# A nanobody against an MJ1316 domain protein

The starting design is a 116-residue nanobody modelled against the MJ1316 RNA cyclic group end recognition domain-containing protein from Methanomicrobia. All structures and outcomes here are computed, and no affinity has been measured.

Target sequence: MGREKGDRMAEFDKGRRHPREILNEIKWRGLDMERCEIEVLHRGAPKDRITLKGSEISLGRSFFARGETMIPYHRILRIWYDGRTVYSRAAR

Starting nanobody, numbered sequentially: QVQLQESGGGLVQAGGSLRLSCVASGRTISSDSNVWFRQAPGKERKFVAAIKGDGTYNAESVKGRFTISRDNAKNTVHLQMNSLKPEDTAVYYCHSVNPRLGLSYWGKGTQVTVSS

Predicted structure:
Amino acid sequence: MGREKGDRMAEFDKGRRHPREILNEIKWRGLDMERCEIEVLHRGAPKDRITLKGSEISLGRSFFARGETMIPYHRILRIWYDGRTVYSRAAR
Amino acid sequence: QVQLQESGGGLVQAGGSLRLSCVASGRTISSDSNVWFRQAPGKERKFVAAIKGDGTYNAESVKGRFTISRDNAKNTVHLQMNSLKPEDTAVYYCHSVNPRLGLSYWGKGTQVTVSS
Repeated sequence: MGREKGDRMAEFDKGRRHPREILNEIKWRGLDMERCEIEVLHRGAPKDRITLKGSEISLGRSFFARGETMIPYHRILRIWYDGRTVYSRAAR
Repeated sequence: QVQLQESGGGLVQAGGSLRLSCVASGRTISSDSNVWFRQAPGKERKFVAAIKGDGTYNAESVKGRFTISRDNAKNTVHLQMNSLKPEDTAVYYCHSVNPRLGLSYWGKGTQVTVSS
């Protein structure tokens, strides 16, 4: 009746959204953070970026943390969920 | 079988308040992520608020106006909606995600209409 399998494709609002808002939605609506990938600016890495798993980070107000490292949300370039792009920072 | 039944929707003038309820049967939802979504006609479904454990999170569009809560004794999730605006008009759906089983459940929805 009101039952669904949990494999209904995750839908995200396609409007402009801050990456903090998208990440909090993934966390709080109970989606799998292991299926979330986050590309961030990272000096010294190939092409100055690295990709993190959503399960590696903790969400804060102005920063998210990876271990002891605090990273501002504005360094996020892209977010994928289950291989689909759900956030992409506009090219400059 | 697991069922989620929403109630509390209706017609209200802008600036008014409504309280939505979602009663779950067939399983205890206290360890789930319990979520409210809404969908306006012809639009995609949008996240509104969630409660998981002792924490809550609201979408920016409703922050400060809506409060999600859970009564575990009654196996019920609530959405208190204050300072309602016409853009809040939508069908509101209760959603529960069981992270251990990888299953999620949807209610049938309750209509909220906010008139100017």

The nanobody lies across a target helix and nearby loops. Its CDR2 residues Ala50, Lys52 and Tyr57 pack against target Trp28, whose backbone accepts a hydrogen bond from CDR1 Ser33. Binder Val35, Phe37 and Phe47 meet target Arg29, while framework Lys46 and Glu60 form salt bridges with target Asp13 and Arg20. CDR3 touches target Arg3 and Gly30. Each candidate carries binder substitutions made on the current lead, the best design so far.

## G55D

Is G55D predicted to bind more poorly than the current lead, or more strongly?

Far more poorly. Gly55 in CDR2 only grazes target Trp28, yet aspartate leaves no reliable pose. The loop may need glycine's flexibility.

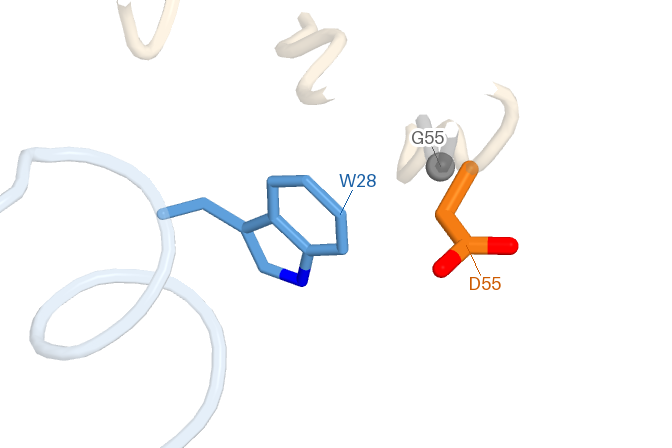
G55D beside target Trp28, with the old side chain gray, the new one orange and target residues blue. Only one of the repeated predictions is pictured each time, with dashes for its possible hydrogen bonds; the description keeps to bonds found in a majority of the models.

## K52V

What does K52V do to predicted affinity?

It lowers it sharply. Lys52 rests against target Trp28, and the valine candidate cannot be placed confidently. A short, branched side chain probably covers the indole less well than lysine's long one.

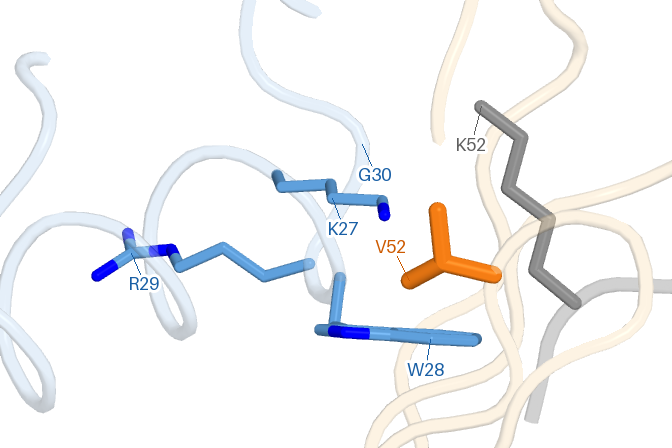
K52V overlaid on the earlier pose, with target Lys27 to Gly30.

## S33R/K52E/S104I

Briefly, how does S33R/K52E/S104I affect modelled binding?

It greatly impairs it, leaving no dependable pose. Ser33 and Lys52 both engage target Trp28, making them likelier causes than Ser104, which skims the target from CDR3.

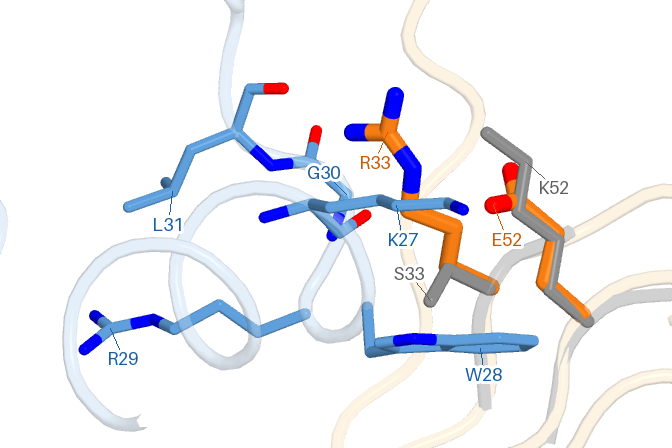
S33R/K52E overlaid on the earlier pose, with target Lys27 to Leu31.

## A59V

What happens to predicted binding with A59V?

It improves, and this becomes the current lead. Ala59 in CDR2 scarcely reaches target Glu21, whereas valine packs against it. The added contact apparently outweighs a lost backbone hydrogen bond between binder Trp106 and target Gly2.

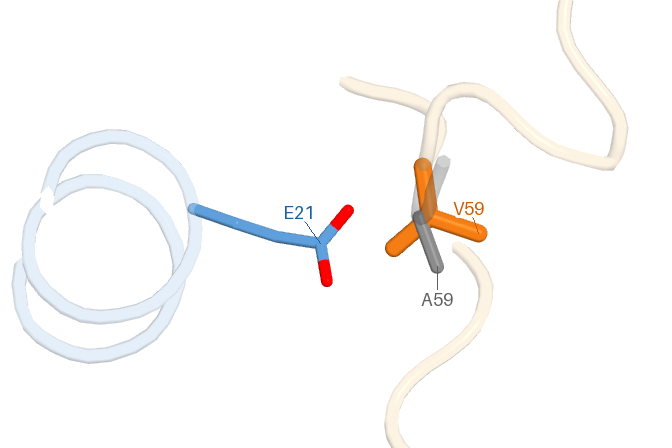
A59V beside target Glu21.

## S33D/G55A/Y57L

A colleague asks whether S33D/G55A/Y57L should bind better or worse. What is predicted?

Much worse, with no trustworthy pose. All three positions border target Trp28, and Tyr57 also covers target Asn24. Losing that aromatic ring or Ser33's hydroxyl could matter, as could stiffening position 55.

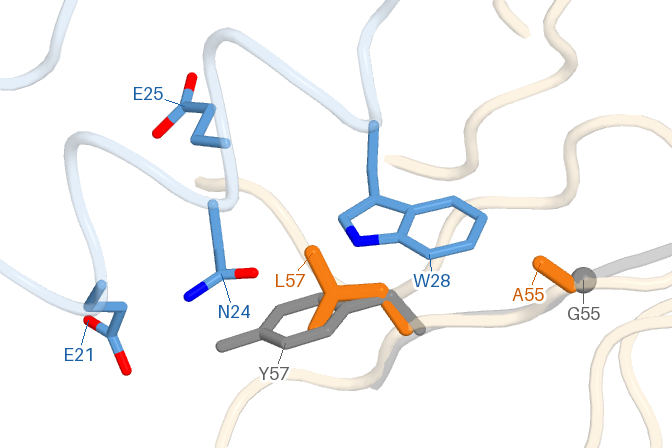
Y57L/G55A overlaid on the earlier pose, with target Glu21, Asn24, Glu25 and Trp28.

## G53D

What does G53D do to computed affinity?

It lowers it. Neither residue at this CDR2 position holds a steady target contact, but the pose shifts and binder Lys52 gains a hydrogen bond to the backbone of target Lys27. The contacts do not explain the loss.

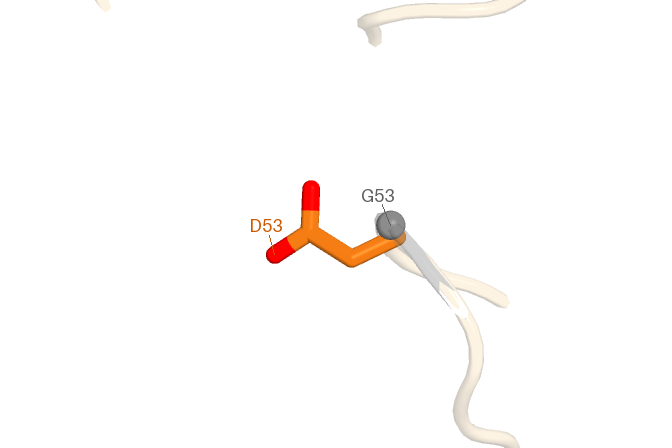
G53D, with no target residue near enough to draw.

## A50G

In short, what is the predicted effect of A50G?

Binding is strongly impaired. Ala50 packs against target Trp28, which glycine hardly reaches, suggesting that one methyl group fills an important gap. Elsewhere, binder Val97 gains packing on target Arg29, and binder Lys63 nears the like-charged target Arg61.

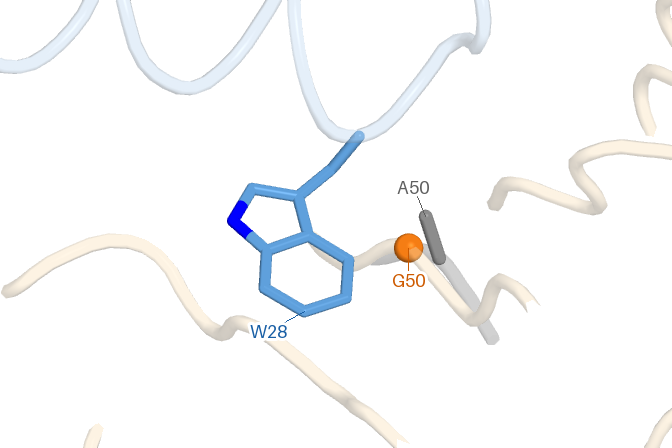
A50G beside target Trp28.

## V97G

What happens to modelled binding with V97G?

Very little, so the current lead stays. Glycine gives up this CDR3 valine's packing on target Gly30, which seems dispensable. Binder Lys63 again approaches target Arg61.

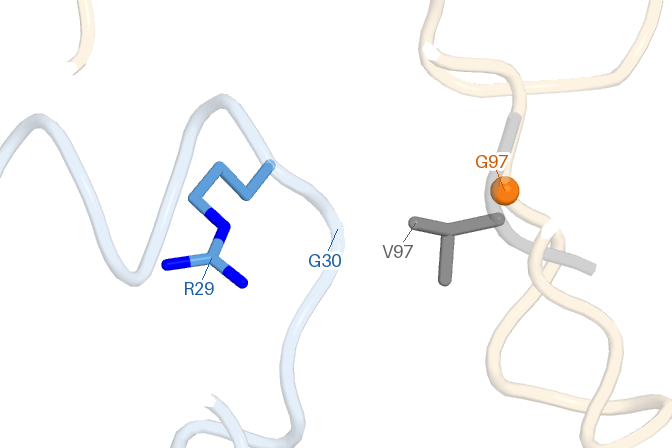
V97G with target Arg29 and Gly30.

## A50G/Y57F/S104D

Is A50G/Y57F/S104D expected to bind more strongly than the current lead, or more poorly?

Far more poorly, and its pose is uncertain. A50G alone is already costly, so this reveals little about removing Tyr57's hydroxyl or placing aspartate near target Gly6 and Asp7.

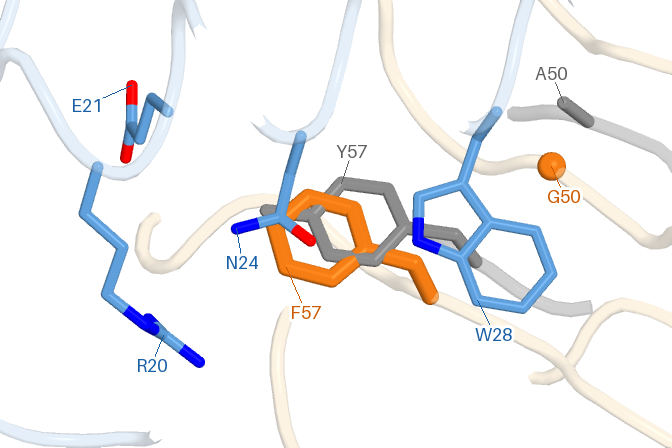
Y57F/A50G with target Arg20, Glu21, Asn24 and Trp28.

## V59R

What does V59R do to predicted affinity?

It leaves it about level, and Val59 is kept. Arginine trades packing on target Glu21 for a salt bridge with target Asp13, while binder Glu44 loses its unfavorable proximity to Asp13. Repulsion from nearby target Arg17 may help offset these gains.

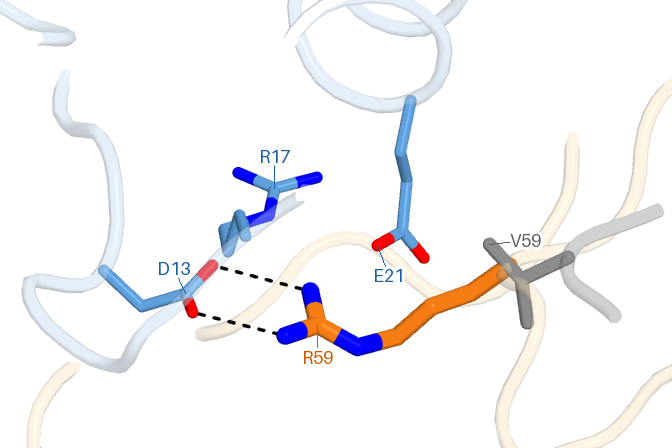
V59R with target Asp13, Arg17 and Glu21.

## T56L/L103F/S104T

Briefly, how does T56L/L103F/S104T affect computed binding?

It impairs it. Position 56 still just brushes target Trp28, Phe103 loses leucine's faint contact with target Gly6, and Thr104 only skims target Arg3 to Gly6. These marginal changes offer no clear cause.

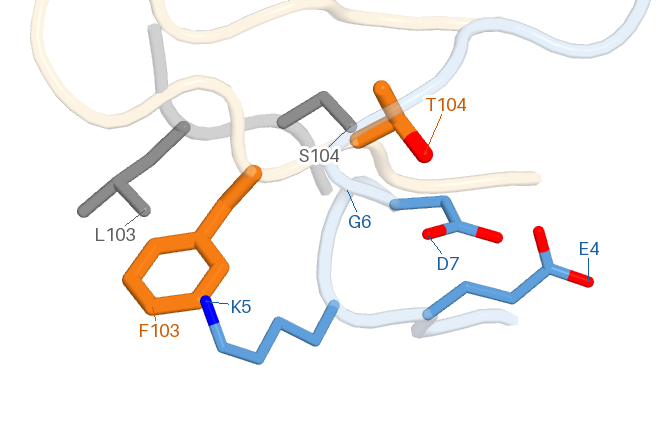
S104T/L103F with target Glu4 to Asp7.

## V35K/Y57Q/S104R

What happens to predicted binding with V35K/Y57Q/S104R?

It becomes much weaker, and no convincing pose emerges. Lysine puts positive charge where Val35 meets target Arg29, and glutamine removes the ring covering target Trp28. Either could contribute, as could Arg104.

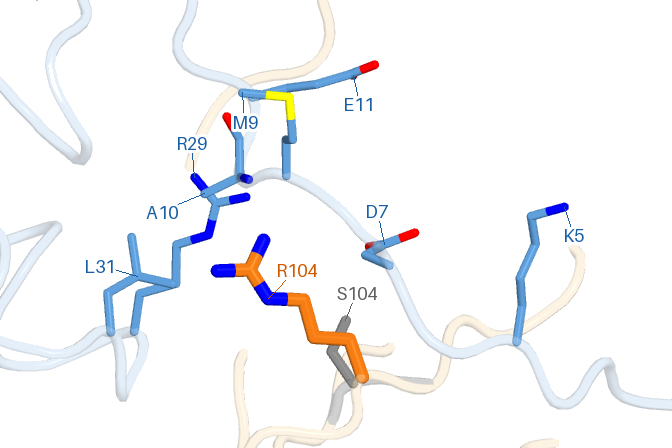
S104R overlaid on the earlier pose, with target residues including Lys5, Asp7 and Arg29.

## V97N/P99Y/S104E

A colleague wonders whether V97N/P99Y/S104E binds better or worse. What is predicted?

Better, and it becomes the current lead. Asn97 replaces valine's packing with hydrogen bonds to the backbone of target Arg29 and Gly30. Where proline made no steady contact, Tyr99 packs on target Asp32 and hydrogen-bonds to it and Arg35. Glu104 forms a salt bridge with target Arg8.

The pose shifts, with binder Glu60 gaining a salt bridge to target Arg20 and binder Val35 leaving target Arg29. CDR3 appears to benefit from meeting polar partners, though no single substitution can be credited.

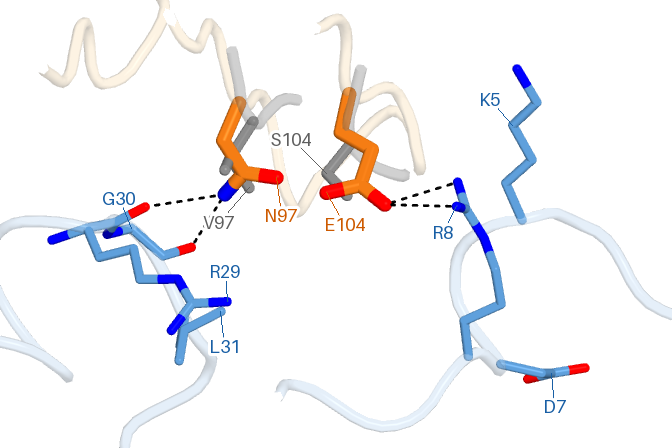
S104E/V97N with target Lys5, Asp7, Arg8 and Arg29 to Leu31.

## Y57D

What does Y57D do to modelled affinity?

It lowers it steeply, leaving the pose unresolved. Tyr57 spans target Asn24 and Trp28. Aspartate is probably too small to replace it, and brings negative charge near target Glu21 and Glu25.

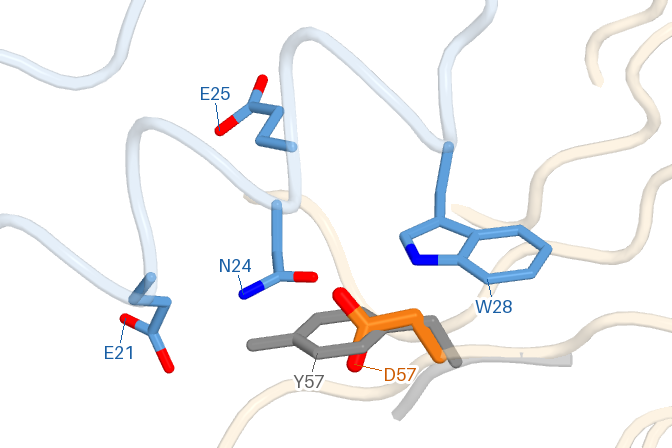
Y57D overlaid on the earlier pose, with target Glu21, Asn24, Glu25 and Trp28.

## Y57R/Y99R/G102L

In short, what is the predicted effect of Y57R/Y99R/G102L?

Binding is severely impaired, with no reliable placement. The tyrosines facing target Trp28 and Asp32 both go, and leucine adds bulk near target Lys5. Given Y57D, position 57 is a plausible but unproven cause.

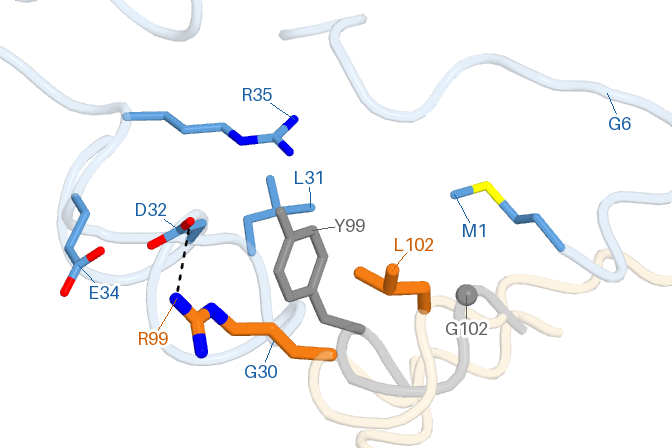
Y99R/G102L with target residues including Gly6, Asp32 and Arg35.

## S33A/G102V/E104D

What happens to computed binding with S33A/G102V/E104D?

It weakens greatly, and the pose is no longer credible. Alanine lacks the hydroxyl that bonds to the backbone of target Trp28 and Gly30. Valine may constrain CDR3, and aspartate may fall short of target Arg8. These effects cannot be separated.

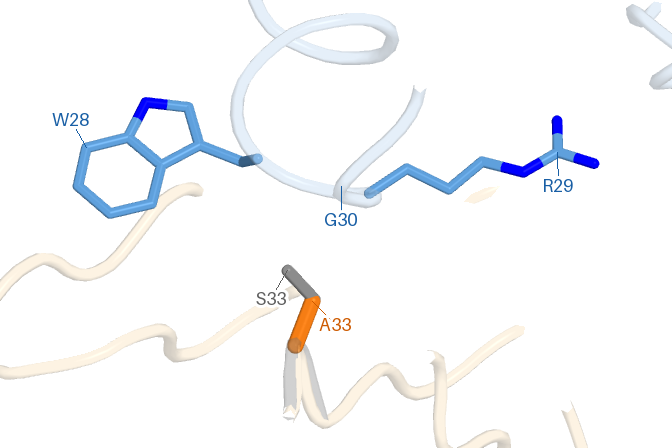
S33A overlaid on the earlier pose, with target Trp28 to Gly30.

## G55L/Y57F/Y99R

Is G55L/Y57F/Y99R predicted to bind more poorly than the current lead, or more strongly?

Far more poorly, without a dependable pose. Leucine may crowd CDR2 near target Trp28, phenylalanine drops Tyr57's hydroxyl, and Arg99 could meet repulsion from target Arg35. Which matters most is unknown.

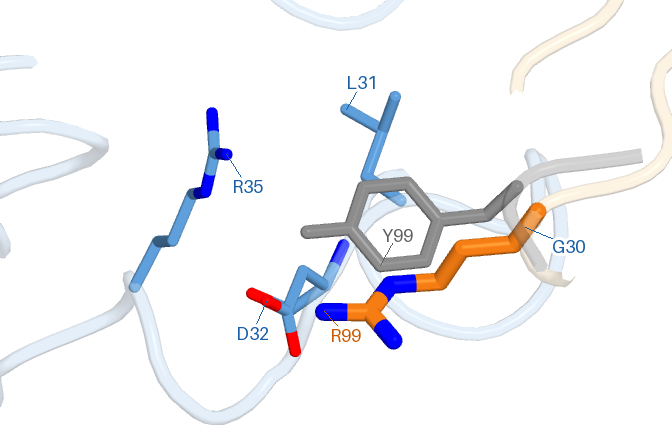
Y99R overlaid on the earlier pose, with target Gly30 to Asp32 and Arg35.

## Y99L

What does Y99L do to predicted affinity?

It raises it, making this the current lead. Leucine keeps the packing on target Asp32 but gives up tyrosine's hydrogen bonds. Binder Val35 returns to target Arg29 and binder Gly102 gains a backbone hydrogen bond with target Lys5, although binder Glu60 loses its bridge to target Arg20. The smaller side chain may let CDR3 settle better.

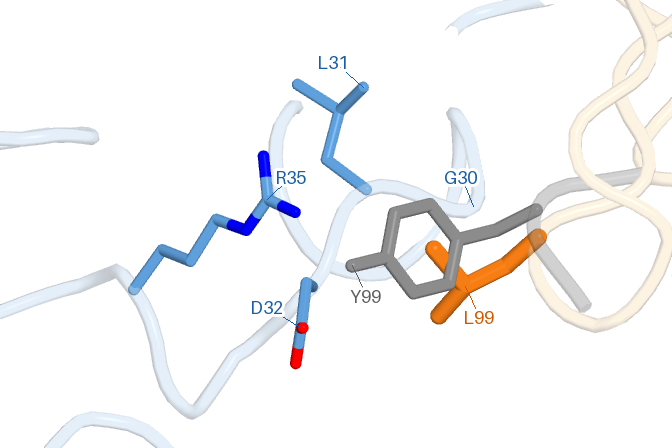
Y99L with target Gly30 to Asp32 and Arg35.

## The resulting design

The best design overall is A59V/V97N/P99L/S104E, predicted to bind far better than the start and with a confidently modelled interface.

Final sequence: QVQLQESGGGLVQAGGSLRLSCVASGRTISSDSNVWFRQAPGKERKFVAAIKGDGTYNVESVKGRFTISRDNAKNTVHLQMNSLKPEDTAVYYCHSNNLRLGLEYWGKGTQVTVSS

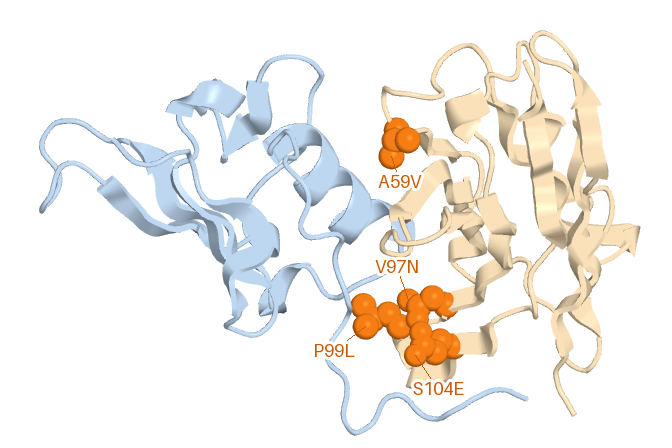
The whole final complex, with the target pale blue, the binder pale orange and side chains that differ from the start as orange spheres.

## What this target wants from a binder

The predictions favor a close fit around target Trp28, made by the binder's small Ala50, long Lys52 and aromatic Tyr57. They also favor keeping Ser33 for backbone hydrogen bonds, Val35 and Phe37 against target Arg29, and Phe47 against target Glu25, although these are never varied alone.

The edges offer more room. Binder position 59 benefits from a side chain that reaches the target, with valine and arginine faring alike. In CDR3, the favored combination has polar Asn97 bonding to the target backbone, aliphatic Leu99 on target Asp32, and Glu104, which in the final model packs on target Lys5 and shares a backbone hydrogen bond with target Arg3.

The predictions argue against trimming the side chains that cover Trp28, or putting aspartate in place of binder Gly53 or Gly55. They also suggest that extra hydrogen bonds and salt bridges do not by themselves make a better design.